# Antibody mutations at an acylphosphatase interface

The target is acylphosphatase from Pandoraea: MKSLSSSSPLETVAVRLRGKITGVGYRQAAVREGHLIGVRGWVQALPEGDILAVVQGTPDQVDKMLEWMRHGPPGARVTDFESEIEYTNRRFDRFEQL

The starting antibody Fv, with its heavy chain (HC) and light chain (LC) each numbered sequentially, is: VH: QVQLQESGPGLVKPSETLSLTCTVSGFPMENLNIHWVRQAPGKGLEWLGVITYEGVTAYNTPFTSRLTISVDTSKNQFSLKLSSVTAADTAVYYCARSYLGSFDHWGQGTLVTVSS VL: EIVLTQSPDFQSVTPKEKVTITCRASQSVSTALHWYQQKPDQSPKLLIKHASTLASGIPSRFSGSGSGTDFTLTINSLEAEDAATYYCQQSYSRLTTFGQGTKLEIK

All structures and effects on binding described here are computed, not measured.

## HC A58I

HC A58, in CDR-H2, rests against target Y87. What happens when it becomes a larger, branched isoleucine?

Predicted affinity is lower, and the starting design remains the reference, the best design so far. The isoleucine cannot be placed reliably, so crowding near the target's tyrosine is only a guess.

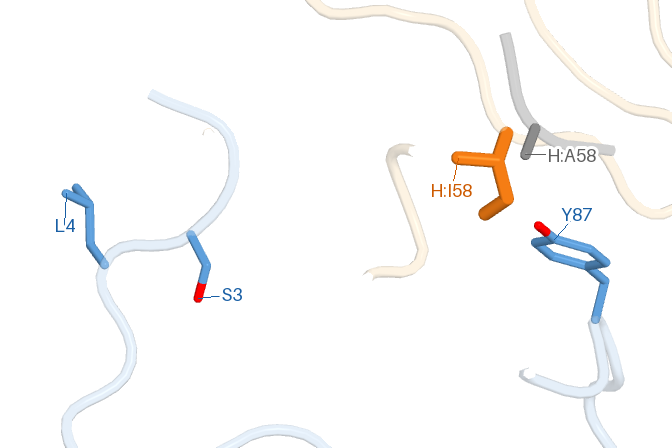
HC A58I is shown near target S3, L4 and Y87, with the old side chain gray, the new one orange and the target's residues blue. Here and below, any dashes link polar atoms that lie close in one sampled model; some don't hold up in repeat predictions, and the text doesn't count them.

## LC S30P

LC S30, in CDR-L1, forms a hydrogen bond with target R70. How does proline, which has no hydroxyl, compare?

The design is predicted to bind about as well, and the reference stays. Proline lies against target R70 without the hydrogen bond, so one kind of contact may be making up for the other.

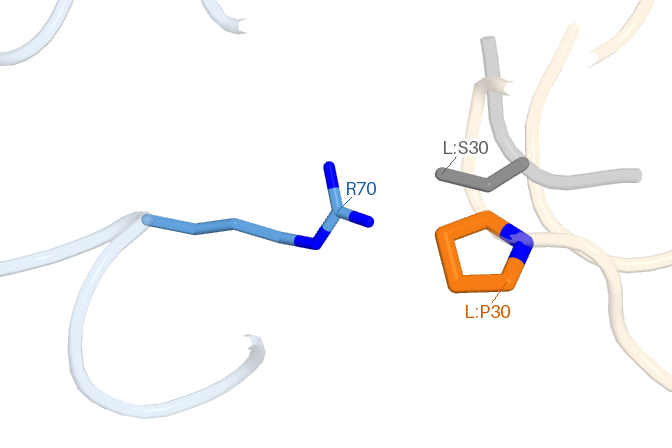
LC S30P is shown beside target R70.

## LC T31V

Next door, LC T31 only grazes target R70 and F81. What comes of valine, similar in shape but nonpolar?

Predicted affinity hardly moves, and the mutation is not kept. Valine makes fuller contact with both target residues, and LC Y92 settles against target D63, but LC S30 loses its hydrogen bond to target R70. The gains and the loss plausibly cancel.

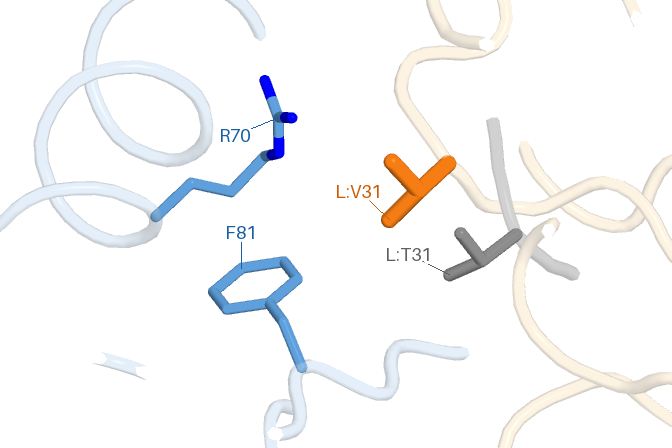
LC T31V is shown with target R70 and F81.

## HC L100K

HC L100, in CDR-H3, leans on target R16 while its backbone bonds to target E84. What does a positive charge do here?

The modelled interaction is about as strong as before, so leucine stays. Lysine keeps the backbone hydrogen bond and lies along target E84, but brings its charge close to the positive target R16.

The pose also shifts. LC S91 gains a backbone-to-backbone hydrogen bond with target I85 and LC Y92 meets target L66, while LC H50 and LC R94 lose their packing against target S83 and Y87, respectively. The even result probably reflects several offsetting changes.

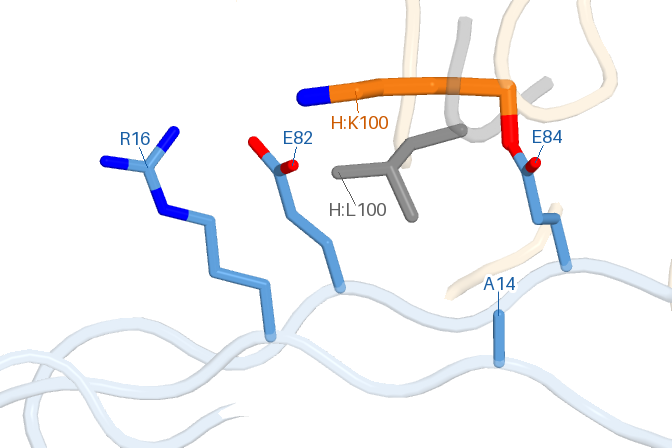
HC L100K is shown among target A14, R16, E82 and E84.

## LC Y92K

LC Y92, in CDR-L3, makes only glancing contact with target D63 and I85. How does lysine fare in its place?

Predicted affinity is higher, and this design becomes the reference. Lysine forms a salt bridge with D63, on a target helix. A flexible, positive side chain likely suits that carboxylate better than a loosely engaged ring does.

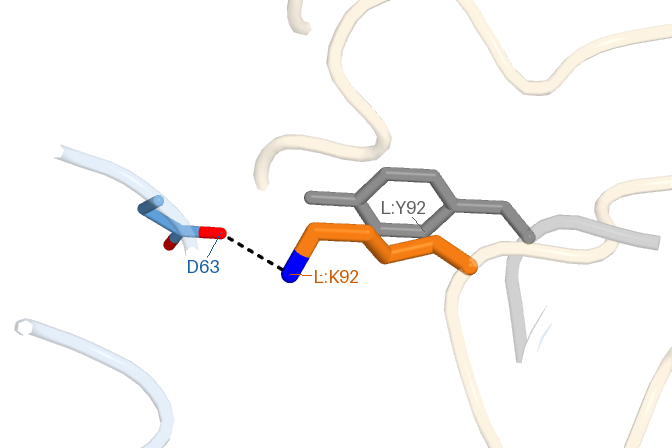
LC Y92K is shown beside target D63.

## HC L32I

HC L32, in CDR-H1, has no consistent contact with the target. Does it matter if the side chain branches closer to the backbone, as in isoleucine?

Predicted binding is essentially unchanged, and so is the reference. Isoleucine makes no lasting target contact either, which probably explains the indifference.

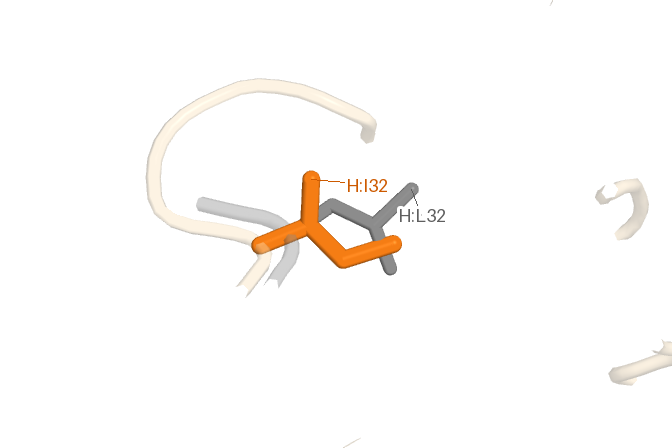
HC L32I is shown with no target residue near enough to draw.

## HC H35V

HC H35, also in CDR-H1, just brushes target Y87. What follows from substituting the smaller valine?

The mutation is predicted to destabilize the complex and is dropped. Valine has no persistent contact with the target. So faint a lost contact hardly explains the result, though histidine may also support the neighboring loops.

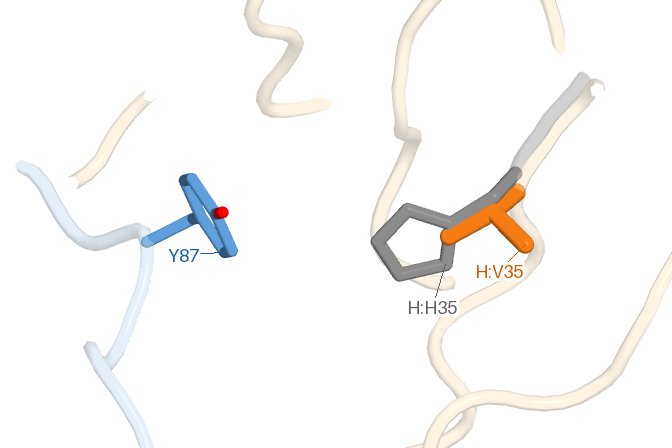
HC H35V is shown near target Y87.

## LC H50F

LC H50, in CDR-L2, sits against E82 and S83 on a target strand. What if its polar ring gives way to phenylalanine?

Predicted affinity stays about level, and histidine is retained. Phenylalanine only skims target S83. Elsewhere, HC L100 gains packing against target E84, while hydrogen bonds disappear from HC N33 and the HC G101 backbone to target E84, and from LC T31 to target R70. The contacts do not explain why these losses cost so little.

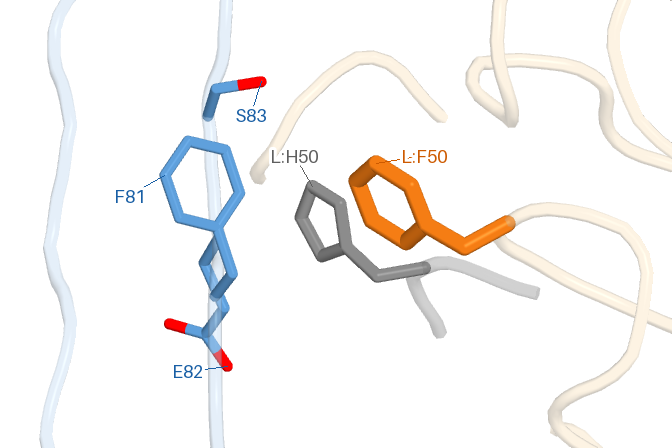
LC H50F is shown with target F81, E82 and S83.

## LC K92H

In the reference, LC K92 pairs with the negative charge of target D63. How does histidine serve there?

This design is expected to be a weaker binder, so lysine stays. The salt bridge is gone, leaving only a light touch on target I85. Histidine is shorter and mostly uncharged at neutral pH, so it probably lacks both the reach and the charge for that pairing.

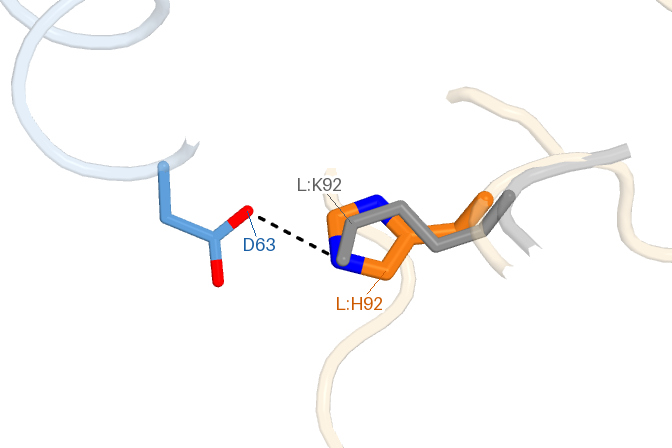
LC K92H is shown beside target D63.

## HC Y99N

HC Y99, in CDR-H3, forms a hydrogen bond with target R16. What is the effect of the shorter, still polar asparagine?

The modelled interaction changes little, and the reference stands. Asparagine gives up the bond and makes only marginal contact with target E84, which suggests that the bond contributes little in this setting.

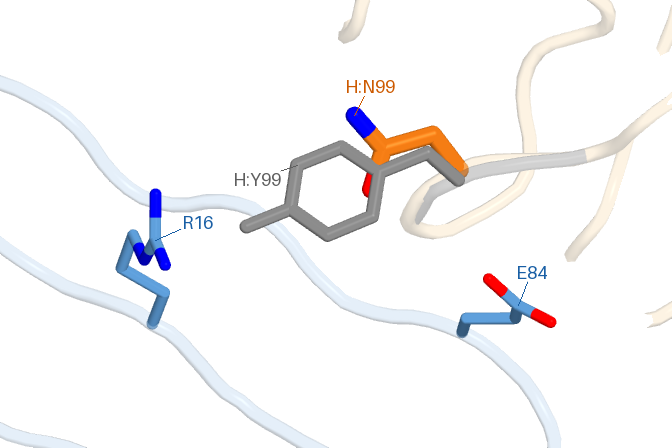
HC Y99N is shown with target R16 and E84.

## LC H50Y

Return to LC H50 and its contacts with target E82 and S83. What does tyrosine, a larger ring with a hydroxyl, do here?

The design is predicted to bind worse and is set aside. Tyrosine keeps contact with target E82 and forms a hydrogen bond to the backbone of target S83, so the contacts offer no clear cause. Since phenylalanine is tolerated, accommodating the hydroxyl may cost more than its bond returns.

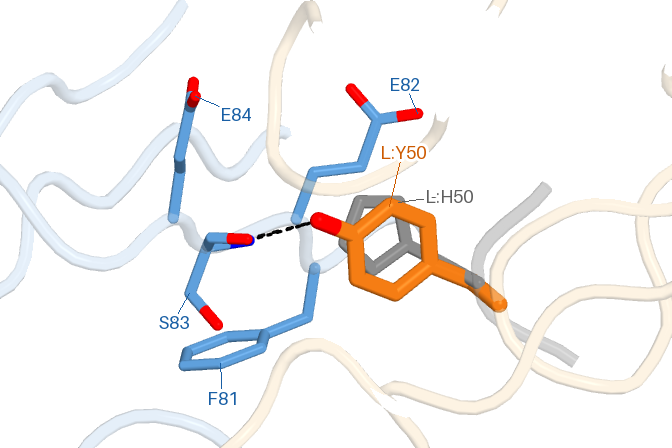
LC H50Y is shown along target F81, E82, S83 and E84.

## HC L100W

In the current reference, HC L100 touches target R16 and E82, with its backbone bonded to target E84. What happens with a bulky tryptophan?

Predicted affinity is much higher, and this design, which also carries LC Y92K, becomes the reference. Tryptophan spreads across target A14, V15, R16, L52, E82 and S83. Its backbone bond to target E84 holds, although the one from HC G101 is lost.

The broad, flat indole likely covers a patch of the target's sheet that leucine cannot span. Even charged residues can offer such a surface, because arginine and glutamate have nonpolar stems.

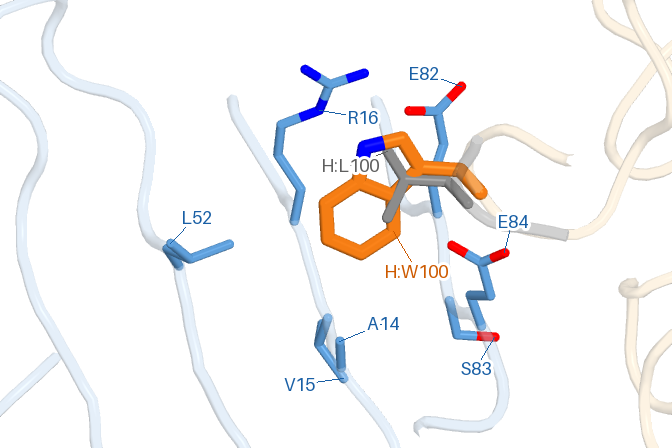
HC L100W is shown with target A14, V15, R16, L52, E82, S83 and E84.

## HC W100F

HC W100 now covers that patch, from target A14 and L52 across to S83. How does phenylalanine's single ring compare?

The modelled interaction gets weaker, and tryptophan stays. Phenylalanine preserves the backbone bond and most of the contacts but misses target L52. HC G101 regains its bond to target E84 and LC H50 meets target S83, yet these do not compensate. The indole's extra reach appears to matter.

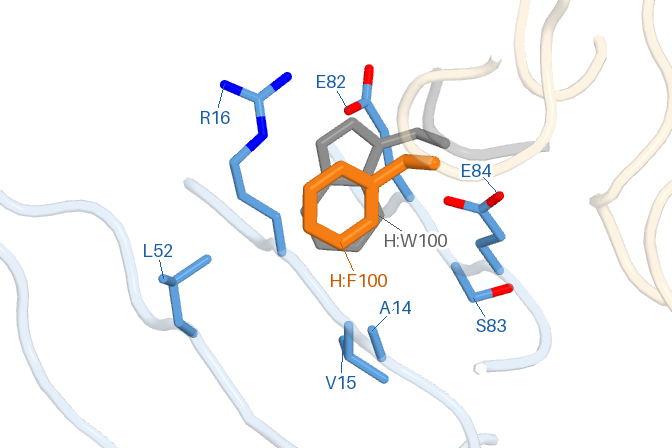
HC W100F is shown against target A14 to R16, L52 and E82 to E84.

## HC W100E

The surface under HC W100 includes both target R16 and target E82. What does a negatively charged glutamate make of it?

The design is predicted to bind far worse and is discarded. Glutamate keeps the backbone bond, but its side chain rests only against target E82, a like charge. Hydrogen bonds are lost from HC S98 to target E84, HC Y99 to target R16 and LC T31 to target R70, while HC V56 picks up target T88. Lost coverage is the likely cause, perhaps compounded by repulsion.

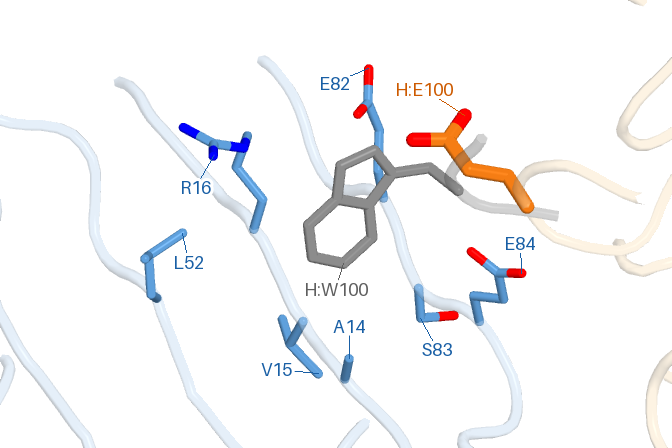
HC W100E is shown among target residues including R16, L52, E82 and E84.

## LC R94F

LC R94, in CDR-L3, lies against target I85 and Y87, and its backbone bonds to the latter. What changes with phenylalanine?

Predicted affinity is much the same, so arginine remains. Phenylalanine keeps the packing and the bond at target Y87 and meets L4, S5 and S6 near the target's N terminus. HC V56, HC T57 and LC L95 also engage that segment.

In exchange, HC V56 leaves target Y87, HC N33 loses its bond to target E84, and LC T31 loses packing against target R70. These losses, or the cost of ordering a possibly flexible tail, may offset the new contacts.

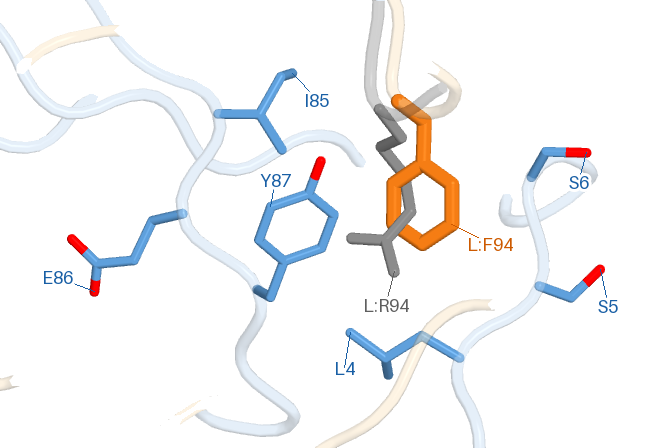
LC R94F is shown with target L4 to S6 and I85 to Y87.

## HC W100A

HC W100 holds the target's sheet through both its ring and its backbone. What happens when alanine reduces the side chain to a methyl group?

The mutation is predicted to destabilize the complex greatly, and the reference is unchanged. The backbone bond to target E84 survives, but alanine's packing extends only to target E82. HC Y99 loses its bond to target R16, and LC T31 lets go of target R70. Because alanine is uncharged, the result suggests that losing the ring is enough for a large penalty.

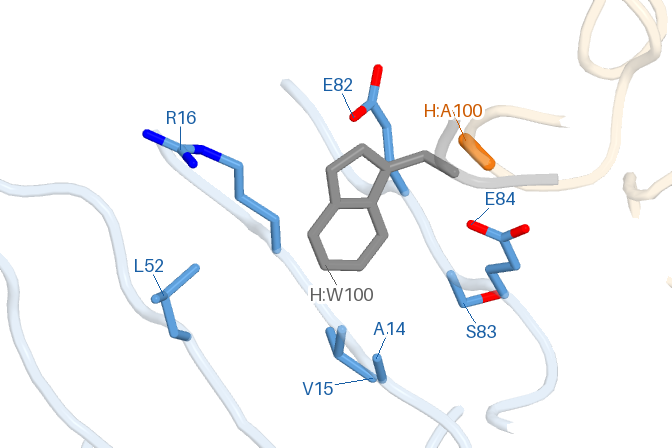
HC W100A is shown with target residues including A14, R16, L52 and E82.

## LC S30Q

LC S30 still forms its hydrogen bond with target R70. What does a longer polar side chain, glutamine, do?

This design is expected to be a stronger binder and becomes the reference. Glutamine keeps a hydrogen bond to target R70, lies against that residue, and also bonds to the backbone of target D63. Its length and amide probably let it combine serine's bonding with proline's packing while reaching another part of the helix.

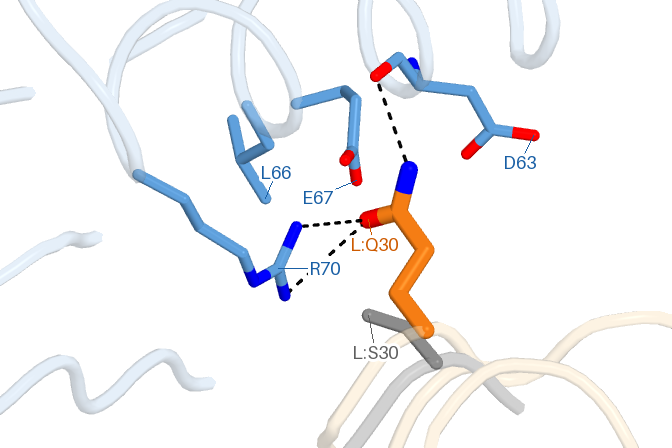
LC S30Q is shown with target D63, L66, E67 and R70.

## LC K92Y

With LC Q30 in place, LC K92 still forms its salt bridge to target D63. How does the original tyrosine do in these surroundings?

Predicted affinity is lower, and lysine is kept. This time tyrosine both touches target D63 and forms a hydrogen bond with it. Taken together with histidine, this suggests that a full positive charge is worth more here than a neutral contact.

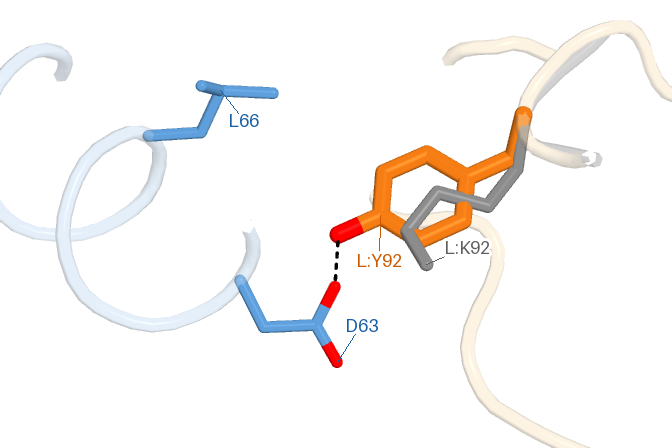
LC K92Y is shown with target D63 and L66.

## HC L100W with LC S30Q/Y92K

The best design overall carries HC L100W and LC S30Q/Y92K. It is predicted to bind far better than the start, and its interface is modelled with confidence.

Its sequence is: VH: QVQLQESGPGLVKPSETLSLTCTVSGFPMENLNIHWVRQAPGKGLEWLGVITYEGVTAYNTPFTSRLTISVDTSKNQFSLKLSSVTAADTAVYYCARSYWGSFDHWGQGTLVTVSS VL: EIVLTQSPDFQSVTPKEKVTITCRASQSVQTALHWYQQKPDQSPKLLIKHASTLASGIPSRFSGSGSGTDFTLTINSLEAEDAATYYCQQSKSRLTTFGQGTKLEIK

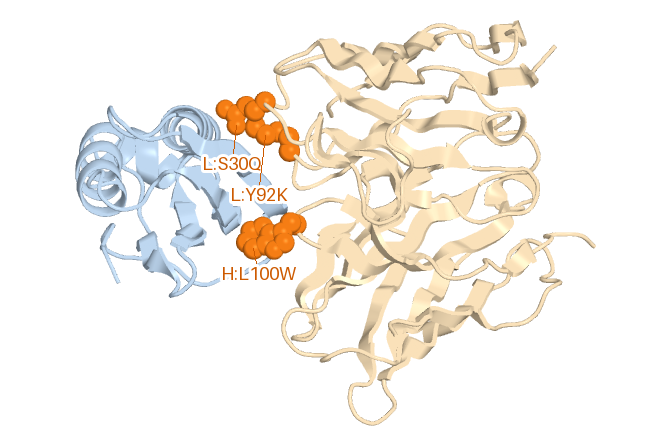
The whole final complex is shown with the target pale blue, the binder pale orange and the side chains of HC W100, LC Q30 and LC K92 as orange spheres.

So what does this target want from a binder? Above all, the predictions favor a large aromatic side chain at HC 100, with tryptophan covering the target's sheet out to L52. Along the target's helix, they favor a long, positive side chain at LC 92 for D63, and a long, polar one at LC 30 for R70 and the D63 backbone.

Around these positions, HC V50, T52, V56 and A58 join LC R94 in surrounding target Y87. HC S98 bonds to target E84, HC Y99 to target R16 and LC T31 to target R70, while the framework residue LC K49 forms a salt bridge with target E82. Several of these positions are untested, and the mutations tried at HC 99, LC 31 and LC 94 make little predicted difference.

The predictions argue most strongly against a tiny or acidic residue at HC 100. They also disfavor phenylalanine there, histidine or tyrosine at LC 92, isoleucine at HC 58, valine at HC 35 and tyrosine at LC 50. A new hydrogen bond or a wider footprint does not by itself raise predicted affinity, so each added contact has to be weighed against what it displaces.